# Side-chain replacements in a nanobody designed against TnpV

The target was the TnpV protein of the Pseudomonas aeruginosa group.

Target sequence: MQASQKPNAMQLPNDPMLTMDFEAMLLPELEQMPHWAQTYHQMLMELDPARLMQLSASGELQKHLMSHHDQMVDLELELMREWKLKHPAKENQTMQEAAGRNQQAKMHAKEVIREDMEKSIRLYALETSQKA

Starting nanobody, numbered sequentially along the chain: QVKLEESGGGLVQAGGSLRLSCAASGSIFANSTMGWFRQAPGKEREFVADIKFSDGETYYADSVKGRFTIYRDNYKNTVYLQMNSLKPEDTAVYYCNAKHEYLTGDYWGQGTQVTVSS

Predicted starting complex, target first:
Amino acid sequence: MQASQKPNAMQLPNDPMLTMDFEAMLLPELEQMPHWAQTYHQMLMELDPARLMQLSASGELQKHLMSHHDQMVDLELELMREWKLKHPAKENQTMQEAAGRNQQAKMHAKEVIREDMEKSIRLYALETSQKA
Amino acid sequence: QVKLEESGGGLVQAGGSLRLSCAASGSIFANSTMGWFRQAPGKEREFVADIKFSDGETYYADSVKGRFTIYRDNYKNTVYLQMNSLKPEDTAVYYCNAKHEYLTGDYWGQGTQVTVSS
């Protein structure tokens, strides 16, 4: 177990495998959380890990992730509705065509939400670094 | 659902300054524009200024350029309107507005009164 302890400057590992372990230690219930909460956690780890660490240390991480998830569900429904208004169903639409149209609306909404999440995290990180 | 709450309005003498704030409850998404409109008694609502969250680009009505500055604080989900060199014609109810790029509906605040006396 004693490993040769490296006198490296950093105590935190740069190894992706150790990063995966670290994520599980930060929020062990992550895999049980719903889709947008997991997506947001992954984006925070990639784009603003300092904020992820702060939220975990303060005990606010799960609440923060769930709040964002709930808001993304609401936005997803609004985006799907708007897409469907711009892409009206044909008069004699089949059930297969209806399912396909619904899937296209969902794909569009998910693309927009991922873009929104990434930009929001980057903007927050930029403003925080400028104030520090 | 996004709710917008304005504050900072009031009575001020001509030449004075005020700062309006608009706090958003809920997430303001990066593909959103937030801004201010105003409506004086007997007049139509008019655009004052806005700011795009994705790149920080600002836009001002000609009547307020050089006197008003809009800026954002993504950390607080808040947009500010700094109003300097106020004139009696700036007297109006100021409304905060938010619009997501991919949605057609706008979000509006309740409005805050700004009164500039001579």

All structures and all changes in binding described here were computed, not measured.

## I28F+A30F

Compared with the starting design, I28F+A30F had a much higher predicted affinity. In CDR1, I28 had only grazed target S120, whereas F28 packed against target Y40, H68, M72, D116, M117 and S120. F30 retained the packing on target K119 and added a backbone hydrogen bond to S120. The ring at 28 probably filled a partly hydrophobic pocket between helices, although neither replacement was tested alone. This candidate became the template.

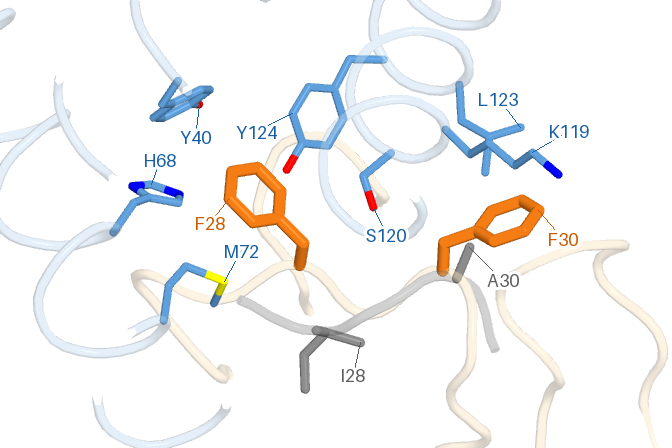
I28F+A30F near target Y40, M72, K119 and S120, with the old binder laid onto the new pose (old side chains gray, new ones orange, target residues blue). Throughout, dashed lines are the polar contacts of just the one model drawn; only those that persist from model to model count as bonds in the text.

## Y102W+L103M

Benchmarked against the template, Y102W+L103M ranked far lower for predicted binding. In CDR3, Y102 had rested on target H108 and V112, and L103 on target E78, L79 and E82. The candidate could not be placed reliably on the target. Both replacements preserved hydrophobic character, so shape may have mattered here.

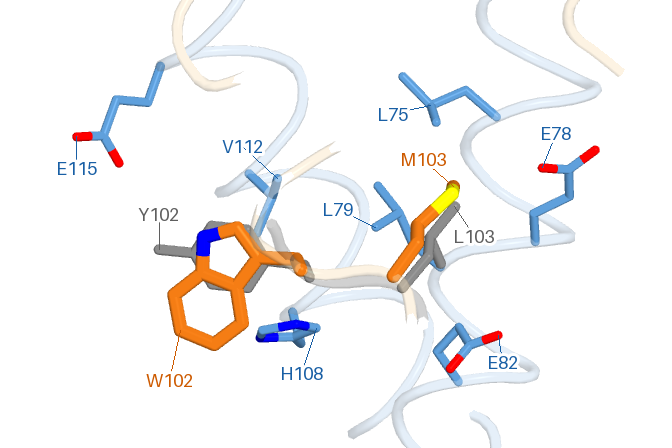
Y102W+L103M beside target L79, E82, H108 and V112.

## S27P+L103F

The S27P+L103F variant was predicted to be a much weaker binder than the template. No dependable complex emerged. Proline could have constrained CDR1 where S27 skirted target H68, Q71 and M72, or phenylalanine could have fitted poorly against target L79.

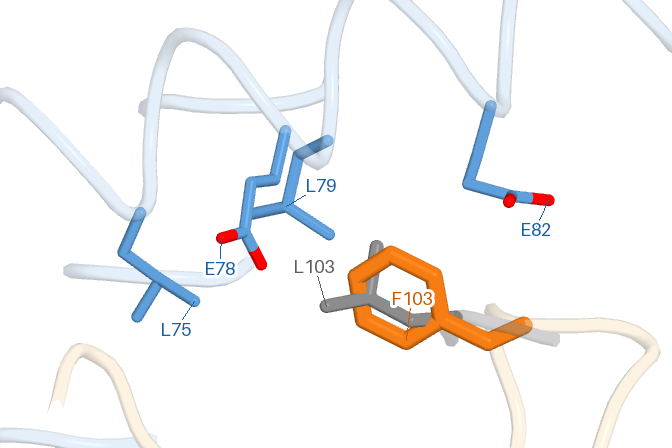
L103F beside target L75, E78, L79 and E82.

## G26S+H100Q+Y102Q+Y107F

Together, G26S+H100Q+Y102Q+Y107F sharply weakened predicted binding. The binding geometry was uncertain. Y107F removed the hydroxyl that had hydrogen-bonded to target E78, Y102Q removed the ring lying on target H108 and V112, and H100Q altered a hydrogen-bond partner of target D116. Any of these could have contributed.

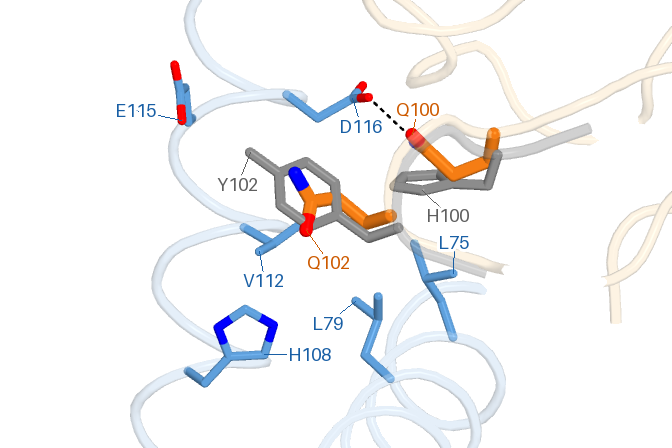
Y102Q and H100Q near target H108, V112 and D116.

## F29Y+F53W+Y102K+L103F

The affinity of F29Y+F53W+Y102K+L103F appeared far below the template's in the calculations. The model found no convincing placement. F29 and the CDR2 residue F53 had made only marginal contact, so disruption of the packing by Y102 and L103 was the more plausible cause.

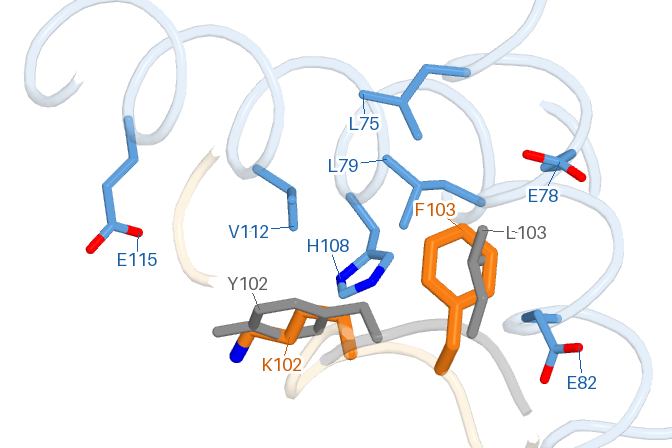
L103F and Y102K near target L79, E82, H108 and V112.

## G26S+F28L+F53L+H100Y

Set against the template, G26S+F28L+F53L+H100Y ranked much lower for computed binding. S26 gained a backbone hydrogen bond to target Q71, Y100 kept the bond to target D116 while packing on L75, and L53 remained peripheral. L28, however, merely brushed target S120. The gains apparently could not offset emptying the pocket that F28 had occupied.

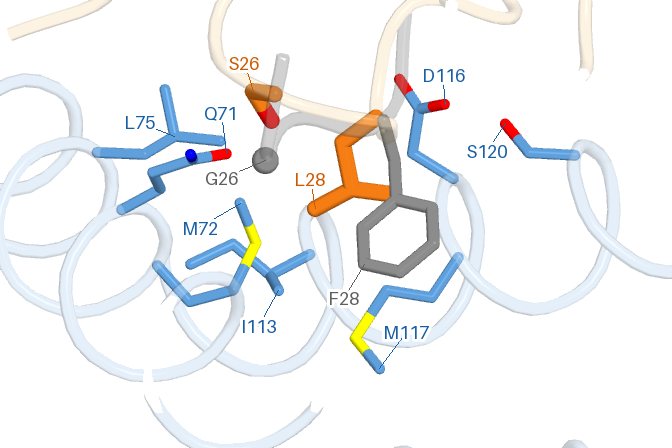
F28L and G26S near target Q71, M72, M117 and S120.

## F28I+F30A+N31D+Y102G

The F28I+F30A+N31D+Y102G variant was expected to bind far more weakly than the template. It lacked a reliable bound model. Aromatic rings were stripped from both CDR1 and CDR3, and N31D put a negative charge where N31 had hydrogen-bonded to target E115 and D116, probably introducing repulsion.

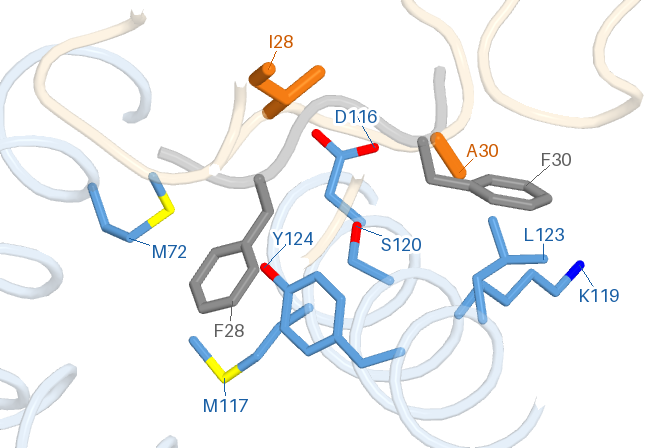
F28I and F30A near target M72, K119 and S120, with the variant laid onto the earlier design's pose.

## G26H+F28L+N31R+T104K

The modelled effect of G26H+F28L+N31R+T104K was to weaken binding greatly. Positive charges might have suited target E115, D116 and E82, but no trustworthy arrangement was found. The candidate lacked both the F28 ring and the T104 side chain, which had packed on and hydrogen-bonded to target E82.

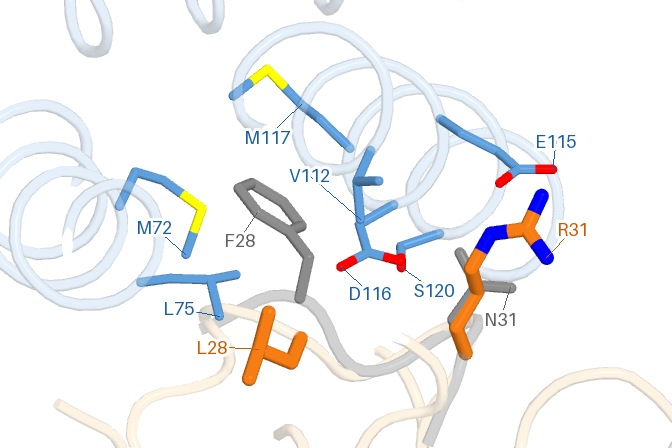
F28L and N31R near target M72, E115 and D116, with the variant laid onto the earlier design's pose.

## G26N+L103G

For G26N+L103G, predicted affinity was much lower than the template's. Its position on the target was unresolved. G26 had been only loosely associated with the helix bearing target Q71. L103G deleted the side chain packed on target E78, L79 and E82, and may also have loosened CDR3.

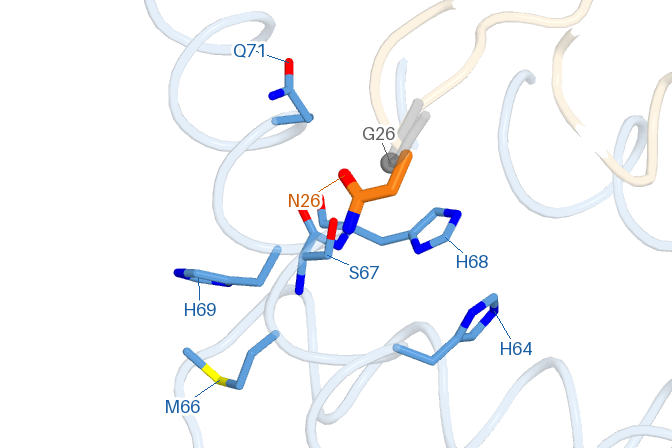
G26N near target S67, H68 and Q71, with the variant laid onto the earlier design's pose.

## F29L+N31Y

Benchmarked against the template, F29L+N31Y ranked higher for predicted binding. Y31 preserved the hydrogen bond to target E115 and the backbone bond to D116, and extended its packing to V112 and E115. Tyrosine plausibly suited this mixed surface by combining a ring with a hydroxyl. Where F29 had scarcely reached target S120, L29 formed a backbone hydrogen bond. Binder S25 and S27 also gained bonds to target Q71, and the F30 backbone to target D116. Both replacements were carried forward in the new template.

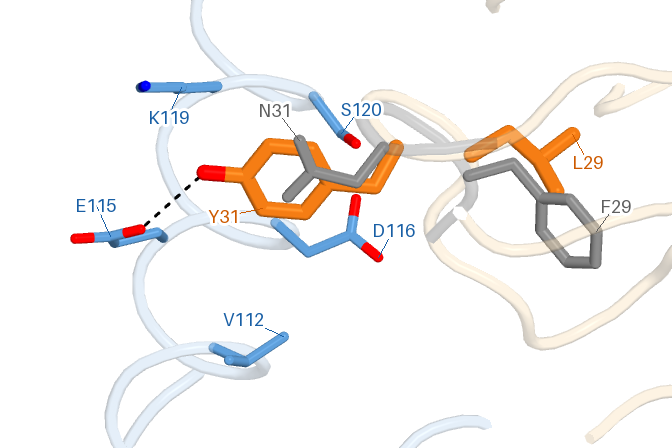
N31Y and F29L near target V112, E115, D116 and S120.

## Y31N+F53W

The Y31N+F53W variant was computed to be a far weaker binder than the template. N31 held only a hydrogen bond to target D116, and binder F28 lost its packing on target Y40 and S120. Since W53, like F53, hardly engaged target L123, loss of the tyrosine was the likelier cause.

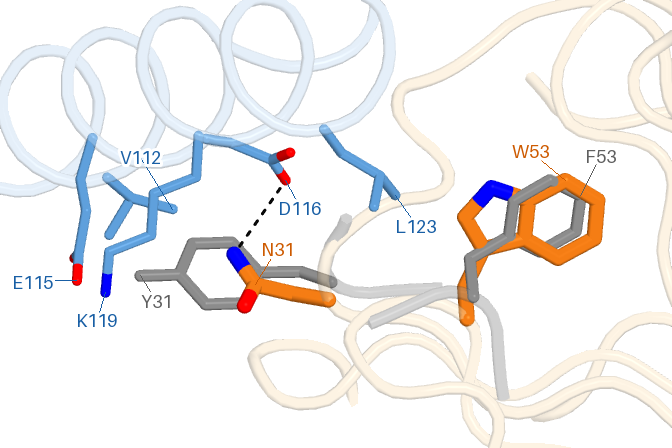
Y31N+F53W near target V112, E115, D116 and L123.

## Y102G+G105R

In combination, Y102G+G105R markedly weakened predicted binding. R105 formed a salt bridge with target E78, where glycine had made no lasting contact. G102, however, gave up the packing on target L79, H108 and V112, and binder F28 lost contact with target Y40 and H68. The Y102 ring may therefore have helped to seat the whole interface.

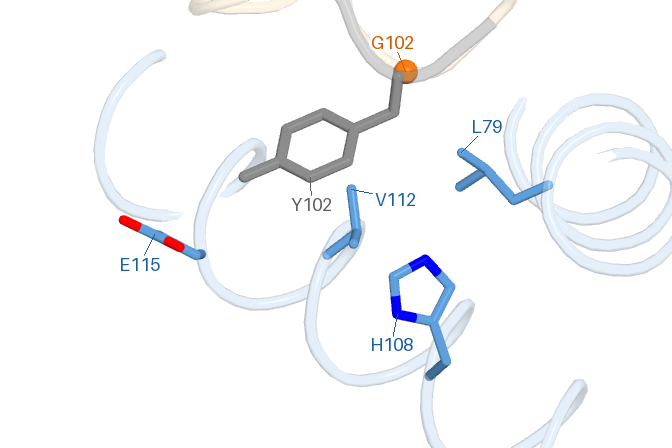
Y102G beside target L79, H108, V112 and E115.

## F30E+Y102M

The F30E+Y102M variant showed a far lower computed affinity than the template. No credible complex was obtained. Glutamate could in principle have paired with target K119, but it replaced a packing ring and brought negative charge near target D116. Methionine likewise lacked the flat face of Y102.

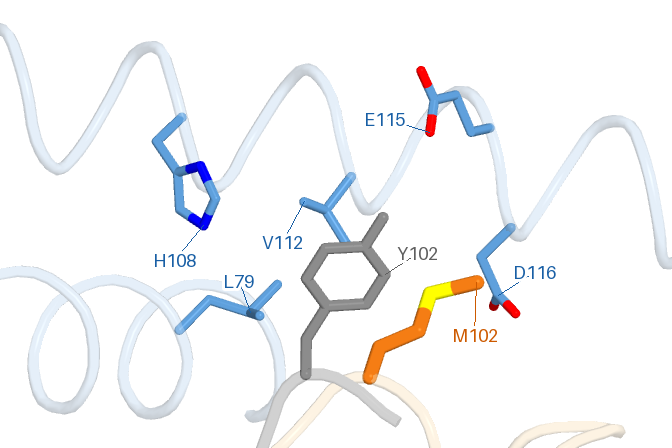
Y102M beside target L79, H108 and V112.

## G26N+Y31K+S54E+H100W

Relative to the template, G26N+Y31K+S54E+H100W ranked far lower for modelled binding. Despite its complementary charge, K31 only skimmed target D116. W100 made no persistent contact, whereas H100 had packed on target L75 and hydrogen-bonded to D116. N26 and E54 stayed marginal, so the losses at 31 and 100 probably dominated.

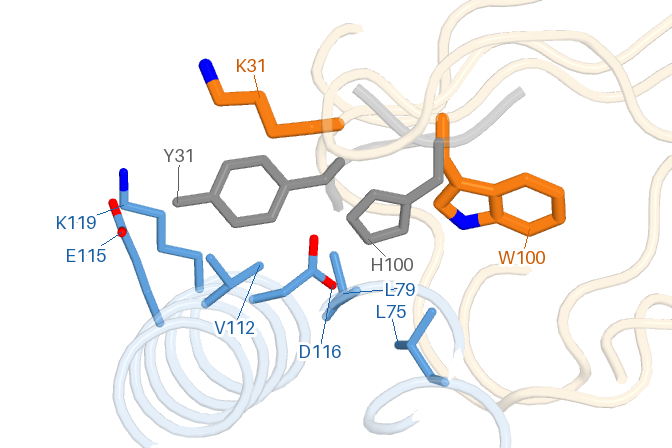
H100W and Y31K near target L75, E115 and D116.

## F30A+Y31G

The F30A+Y31G variant was predicted to bind much less tightly than the template. Its bound orientation could not be established. Removing both rings presumably left the target helix from V112 to S120 poorly covered, and may have destabilized the backbone hydrogen bonds of CDR1.

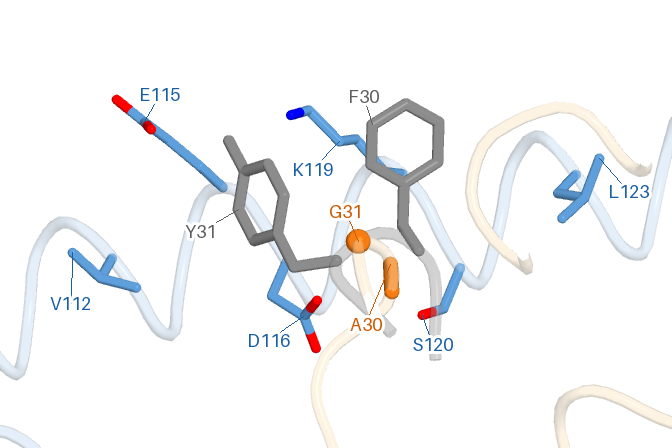
F30A+Y31G near target V112, D116, K119 and S120.

## S27V+F53W+E101K+G105R

Jointly, S27V+F53W+E101K+G105R strengthened predicted binding. V27 packed on target Q71 in place of the serine's hydrogen bond, and the backbone of binder Q1 and V2 now bonded to that glutamine. R105 formed the salt bridge with target E78, this time with Y102 intact. W53 remained peripheral and K101 made no steady contact, although its charge may have suited the acidic surface. No single replacement could be credited, but F53W and G105R were evidently tolerated in this setting despite their presence in earlier, poorer candidates. This candidate became the template.

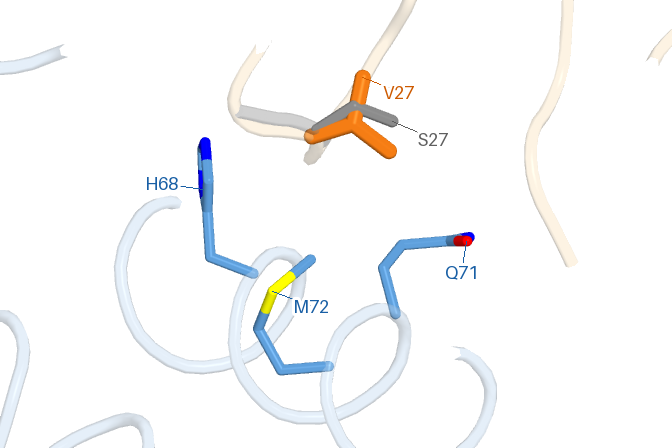
S27V beside target H68, Q71 and M72.

## F28W+Y102K

With F28W+Y102K, predicted affinity was lower than the template's. W28 contacted the same target residues as F28, suggesting that the pocket could admit a larger ring. K102 still packed on target V112 but lost H108, which may explain the decline, although a cost from W28 could not be excluded.

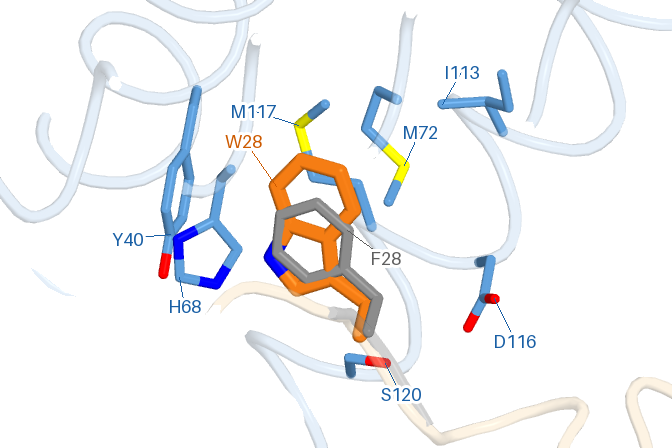
F28W among target Y40, H68, M72, M117 and S120.

## H100D+T104I

Benchmarked against the template, H100D+T104I ranked far lower for predicted binding. The candidate had no well-defined bound state. Aspartate at 100 would be expected to repel target D116, and isoleucine at 104 lacked the hydroxyl with which threonine had bonded to target E82.

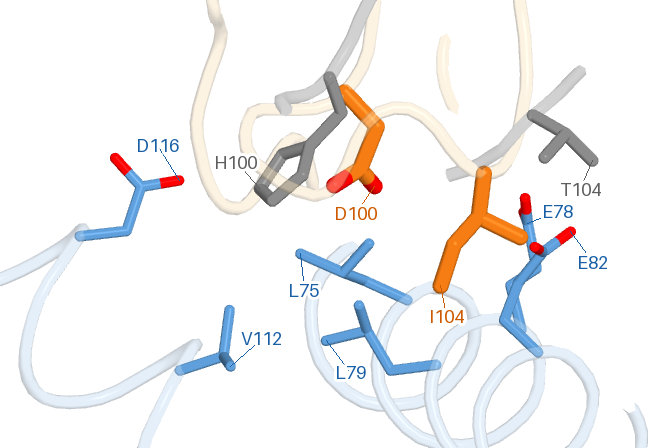
T104I and H100D near target E82 and D116, with the variant laid onto the earlier design's pose.

## Final design and preferences of the target

The best design carried S27V+I28F+F29L+A30F+N31Y+F53W+E101K+G105R. Its interface was modelled with confidence, and its predicted binding was far stronger than that of the starting nanobody.

Final sequence: QVKLEESGGGLVQAGGSLRLSCAASGVFLFYSTMGWFRQAPGKEREFVADIKWSDGETYYADSVKGRFTIYRDNYKNTVYLQMNSLKPEDTAVYYCNAKHKYLTRDYWGQGTQVTVSS

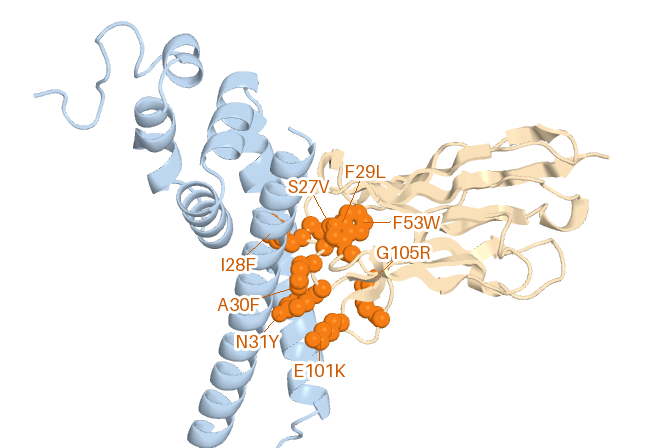
The final complex, with the target pale blue, the binder pale orange and side chains that differ from the start shown as orange spheres.

The predictions favored an aromatic CDR1: F28 in the pocket lined by target Y40, H68, M72 and M117, F30 on target K119 and S120, and Y31 across target V112, E115 and D116. Backbone hydrogen bonds from binder residues 29 to 31 supported this packing.

In CDR3, they favored Y102 on target H108 and V112, L103 against target L79, and partners for the acidic residues: H100 for target D116, T104 for target E82, and R105 and Y107 for target E78. Framework residues R72, N74 and Y75, never varied, engaged target L123, Y124 and E127, while position 53 contributed little direct contact.

The predictions argued against aliphatic residues at 28, loss of the rings at 30 and 31, and acidic side chains near target D116. Every candidate that replaced H100, Y102, L103 or T104 also fared worse, although always alongside other changes. Added positive charge was favored only when the existing packing was preserved.